Design review: a minibinder against a bacterial transposase IS200-like domain-containing protein

The starting design is a 66-residue minibinder that lays two helices across a bacterial transposase IS200-like domain-containing protein.

Target sequence: MGRSRYKIYEPTHPHFLTCTVLHWLPLFTNQESVQIIIDSLSHLQKNDNMIIFSYVILENHLHLVASSDDISKTMQKFKSYTAYELLKLLEKNNATTLLKQFAFHKKAHRKENTYQIWEEGFHPKLIQGEKMMFEKVNYIHQNPVKRGYIDEAEHWRYSSARDYSGVDGLLEVERLW

Starting binder: MKKEKKKRNEEIIELFIKVLQFLQDQLQEAEEEGDFKTADELEKMLDILQRELMRFLEEIEKEEEQ

Binder helix 1 runs from target H23 and W24 past E119 and H123 to K136. Helix 2 returns by way of target Y139, R147 and W24, reaching T97 and Q101. Every structure and binding verdict here comes from computation, with no experimental measurement behind it. Each round mutates the baseline, meaning the best binder so far.

1. E32N/M54S is predicted to strengthen binding. Binder N32 keeps the backbone hydrogen bond to target K136 and adds contact with K125. S54 trades methionine's packing against target L25, P26, T97 and L98 for a hydrogen bond to Q101. Either mutation could account for the gain, and both enter the baseline.

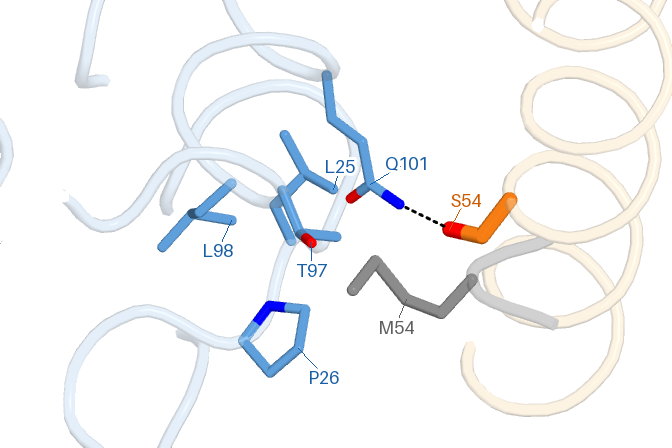
M54S near target L25, P26, T97, L98 and Q101, with the old side chain gray, the new one orange and target residues blue. The close-ups each come from a single predicted structure, whose polar contacts are dashed; only those that persist from model to model count as bonds in the text.

2. I17V/V19L ranks about level with the baseline, which stays. The smaller valine at binder position 17 still rests against target H23, and position 19 has no lasting target contact with either side chain. These conservative swaps appear to leave the interface much as it is.

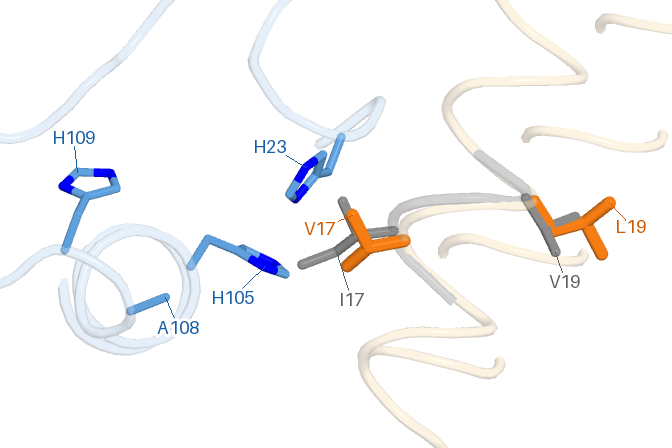
I17V and V19L, with target H23, H105, A108 and H109.

3. I17L/L27Q/N32E/S54H comes out far behind in the prediction and is dropped. Binder L17 gains target F104 and H105, but polar Q27 gives up leucine's contact with target W24. E32 only grazes the target and loses the K136 hydrogen bond, while H54 exchanges the bond to target Q101 for contact with T97. Losing hydrophobic contact with the tryptophan is a plausible cost, though it cannot be separated from replacing both round 1 residues.

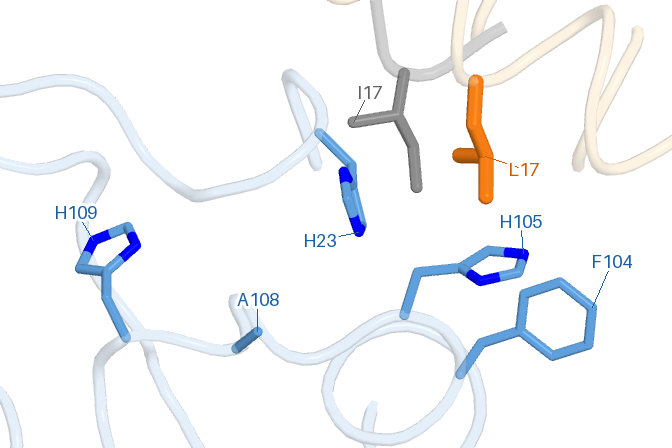
I17L among target H23, F104, H105, A108 and H109.

4. F36Y/L53F leaves predicted binding essentially unchanged, and neither mutation is kept. Binder Y36 lies against target E135 and Y139 as phenylalanine does, and adds a hydrogen bond to K136. Position 53 stays at the margin, brushing target H23 instead of H105. An extra hydrogen bond need not bring a net gain.

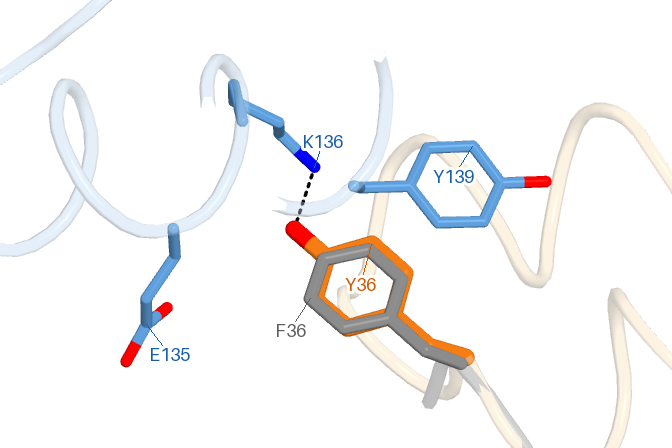
F36Y beside target E135, K136 and Y139.

5. E31S/D47P is expected to be a weaker binder and is set aside. Binder S31 still touches target F16 and Y139 but lacks glutamate's hydrogen bonds to H63 and Y139. P47 contacts target W24 without aspartate's hydrogen bond to it or salt bridge to R147. Either polar loss could matter, and proline may also distort helix 2.

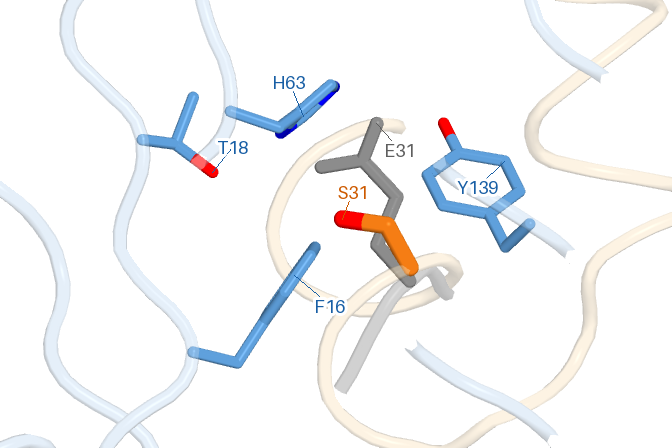
E31S with target F16, T18, H63 and Y139.

6. E43L/Q50V ranks far lower, so the baseline holds. Both new side chains still touch target W24. However, L43 forfeits the hydrogen bonds to target Y139 and N143 and the salt bridge to R147, and V50 no longer reaches target L25. Hydrophobic contact seems a poor substitute for the glutamate's polar network, although Q50V may share the blame.

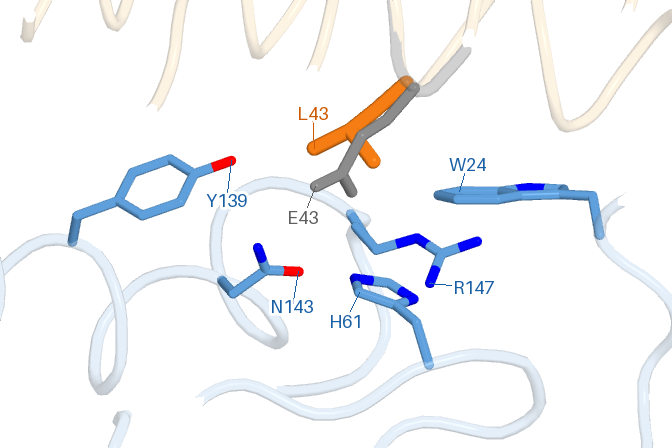
E43L amid target W24, H61, Y139, N143 and R147.

7. Q50N/E61L is predicted to weaken binding and is not carried forward. The shorter binder N50 keeps target W24 and finds a hydrogen bond to the H23 backbone, but leaves L25. L61 sits against target T97 and K100, without the charge for glutamate's salt bridge to K100. The cost may lie in either the reach or the charge.

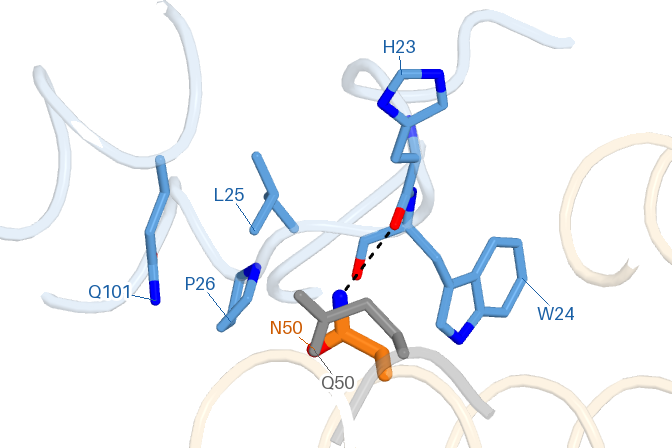
Q50N near target H23, W24, L25, P26 and Q101.

8. Q21K/F36Y/L57V/E65A makes little difference to the prediction, and the baseline stands. Binder Y36 again bonds to target K136, while V57 retains target F104 and adds Q101. K21 loses only a glancing contact with target E119, and position 65 has no steady partner before or after.

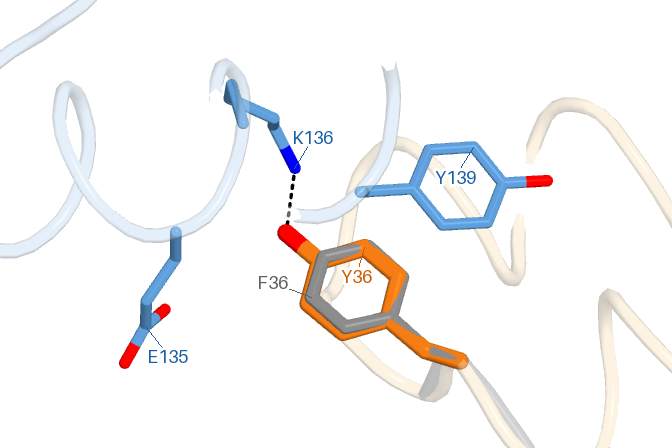
F36Y alongside target E135, K136 and Y139.

9. L27M/A39L is expected to be a much weaker binder and is discarded. The mutated positions keep their partners, target W24 and Y139 respectively. Nearby, though, binder E31 loses its hydrogen bonds to target H63 and Y139 and its packing against Y139. The longer or bulkier side chains may crowd this glutamate out of place.

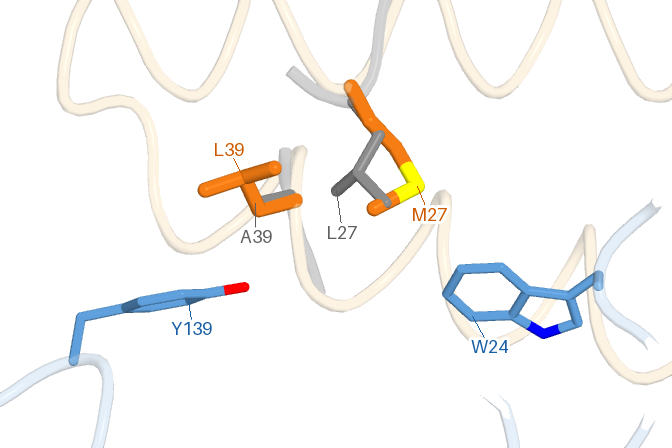
L27M and A39L with target W24 and Y139.

10. Q24R/L53Y/L57F/E58Q comes out ahead in the prediction and becomes the baseline. Binder R24 replaces a hydrogen bond to target E119 with a salt bridge, bonds to T20 and lies along T20 and W24. Y53 reaches target H23, L25 and Q101, where leucine only skims H105. F57 shifts from target F104 to K100 and Q101, while binder E10, E14 and I17 pick up F104. Q58 merely grazes target T97. Charge pairing and fuller aromatic packing are likely contributors, but no mutation is tested alone.

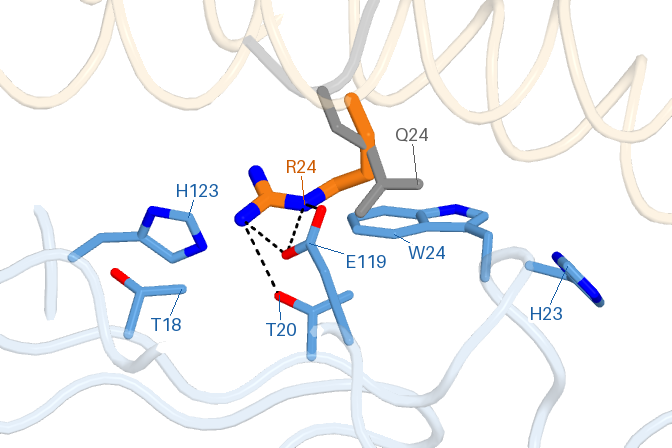
Q24R among target T18, T20, H23, W24, E119 and H123.

11. N32D/A39N ranks lower and is rejected. Binder D32 loses target K125 and K136, and N39 loses target Y139. The binder also adopts a different pose, so these losses could be either a cause or a consequence of the move.

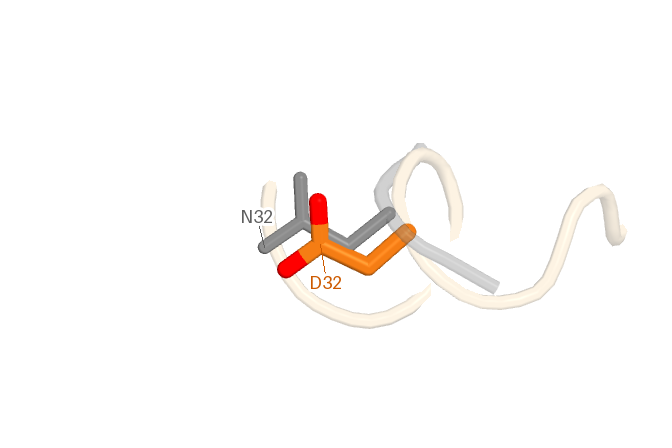
N32D, with the old binder overlaid on the new pose and no target residue near enough to draw.

12. I13L/F36L/D47E/Y53E is predicted to weaken binding greatly, leaving the baseline in place. Binder L13 keeps target F104, but L36 loses target E135. E47 preserves the salt bridge to target R147 and stays near like-charged E59, yet lacks the W24 hydrogen bond. E53 swaps tyrosine's broad packing for a hydrogen bond to target Q101. Binder E43 also loses its bonds to target Y139 and N143, so the damage may be spread along helix 2.

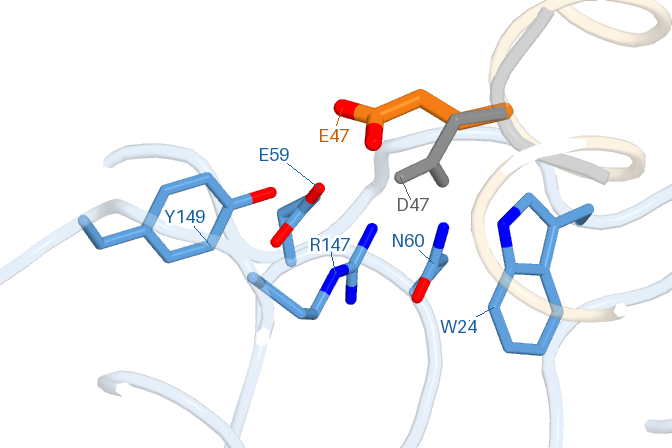
D47E near target W24, E59, N60, R147 and Y149.

13. I13M/E61Q comes out roughly even and is not adopted. Binder M13 still meets target F104. Q61 loses the hydrogen bond to target T97 and the salt bridge to K100, but binder E65 now pairs with that lysine. This may compensate, and no such replacement appears with E61L in round 7.

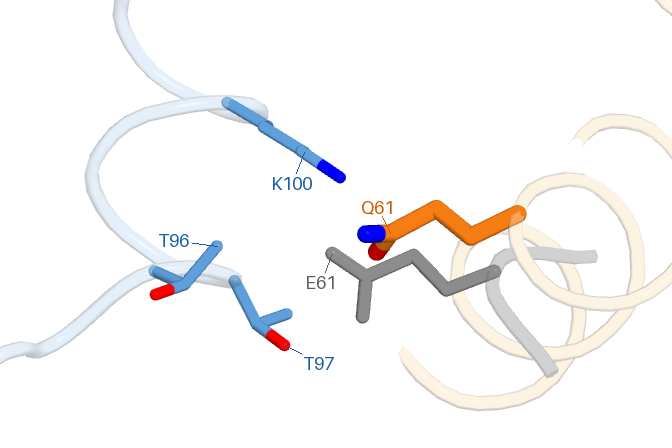
E61Q beside target T96, T97 and K100.

14. Q21A/D40E/Q50N/F57V falls behind in the prediction and is dropped. Binder A21 loses a hydrogen bond to target E119, while E40 stays against target K146. N50 bonds to the target backbone at H23 and W24 but again leaves L25. V57 trades target K100 for F104, which binder E10, E14 and I17 release. Both rounds containing Q50N rank lower, which hints that glutamine's length is useful without proving it.

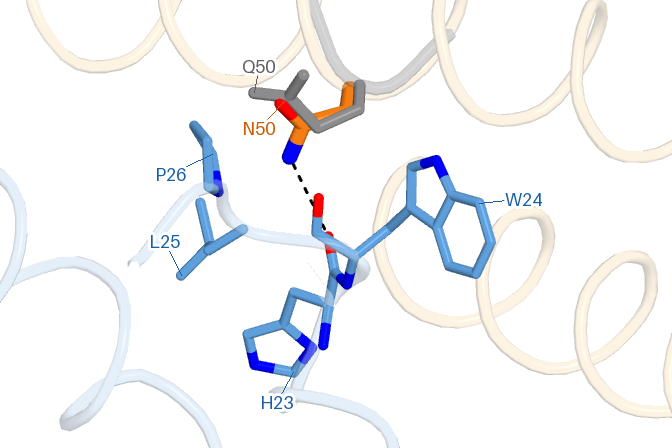
Q50N with target H23, W24, L25 and P26.

15. I13K/L20A/E31G/F57D ranks far below the baseline and is not kept. Binder K13, A20 and D57 have no stable contacts, giving up target F104, H23, and K100 with Q101, respectively. G31 retains only the backbone bond to target K136, and glycine may also loosen the helix. Stripping packing and hydrogen bonds from so much of the interface probably explains the size of the drop.

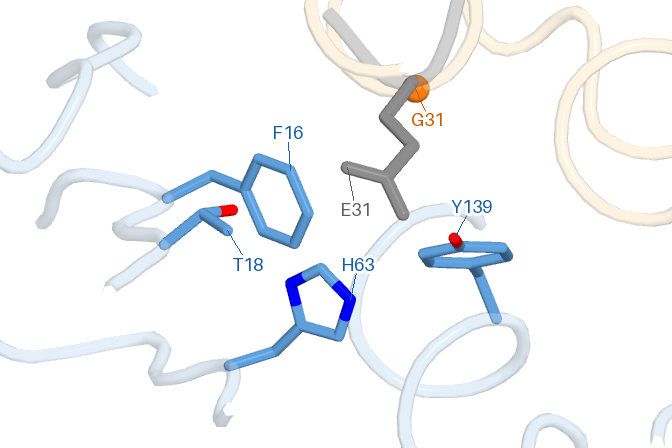
E31G near target F16, T18, H63 and Y139.

The best design overall is the round 10 baseline, carrying Q24R/E32N/L53Y/M54S/L57F/E58Q. It ranks far higher than the start, and its interface is predicted with confidence.

Final binder: MKKEKKKRNEEIIELFIKVLQFLRDQLQEAENEGDFKTADELEKMLDILQREYSRFFQEIEKEEEQ

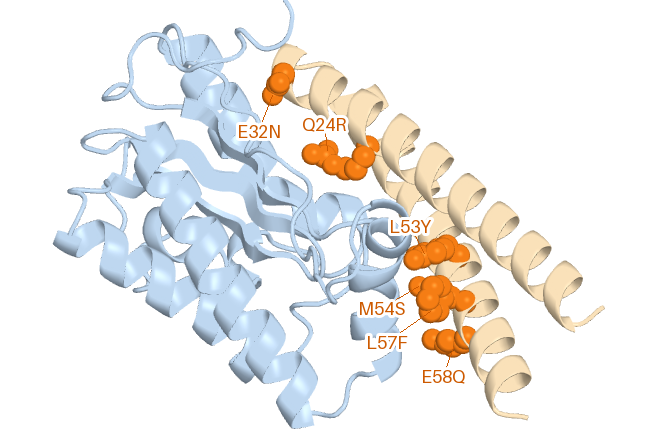
The final complex, with the target pale blue, the binder pale orange and side chains that differ from the start as orange spheres.

The predictions favor a binder that surrounds target H23, W24 and L25 with hydrophobic side chains at positions 17, 20, 27 and 46, plus glutamine at 50 and tyrosine at 53. They also favor a polar network beside this patch: binder E31 for target H63 and Y139, binder E43 for target Y139, N143 and R147, and binder D47 for target W24 and R147. The higher-ranking combinations add arginine at 24 facing target E119, asparagine at 32 by target K125, and serine at 54 and phenylalanine at 57 by target Q101. Binder position 36 accepts phenylalanine or tyrosine, and an acid at 61 or 65 can pair with target K100.

Because the mutations come in groups, these preferences are inferences. The predictions argue against replacing the acids at binder positions 31, 43 and 47, enlarging 27 and 39 together, shortening 50, or putting charges in place of the packing residues at 13, 53 and 57.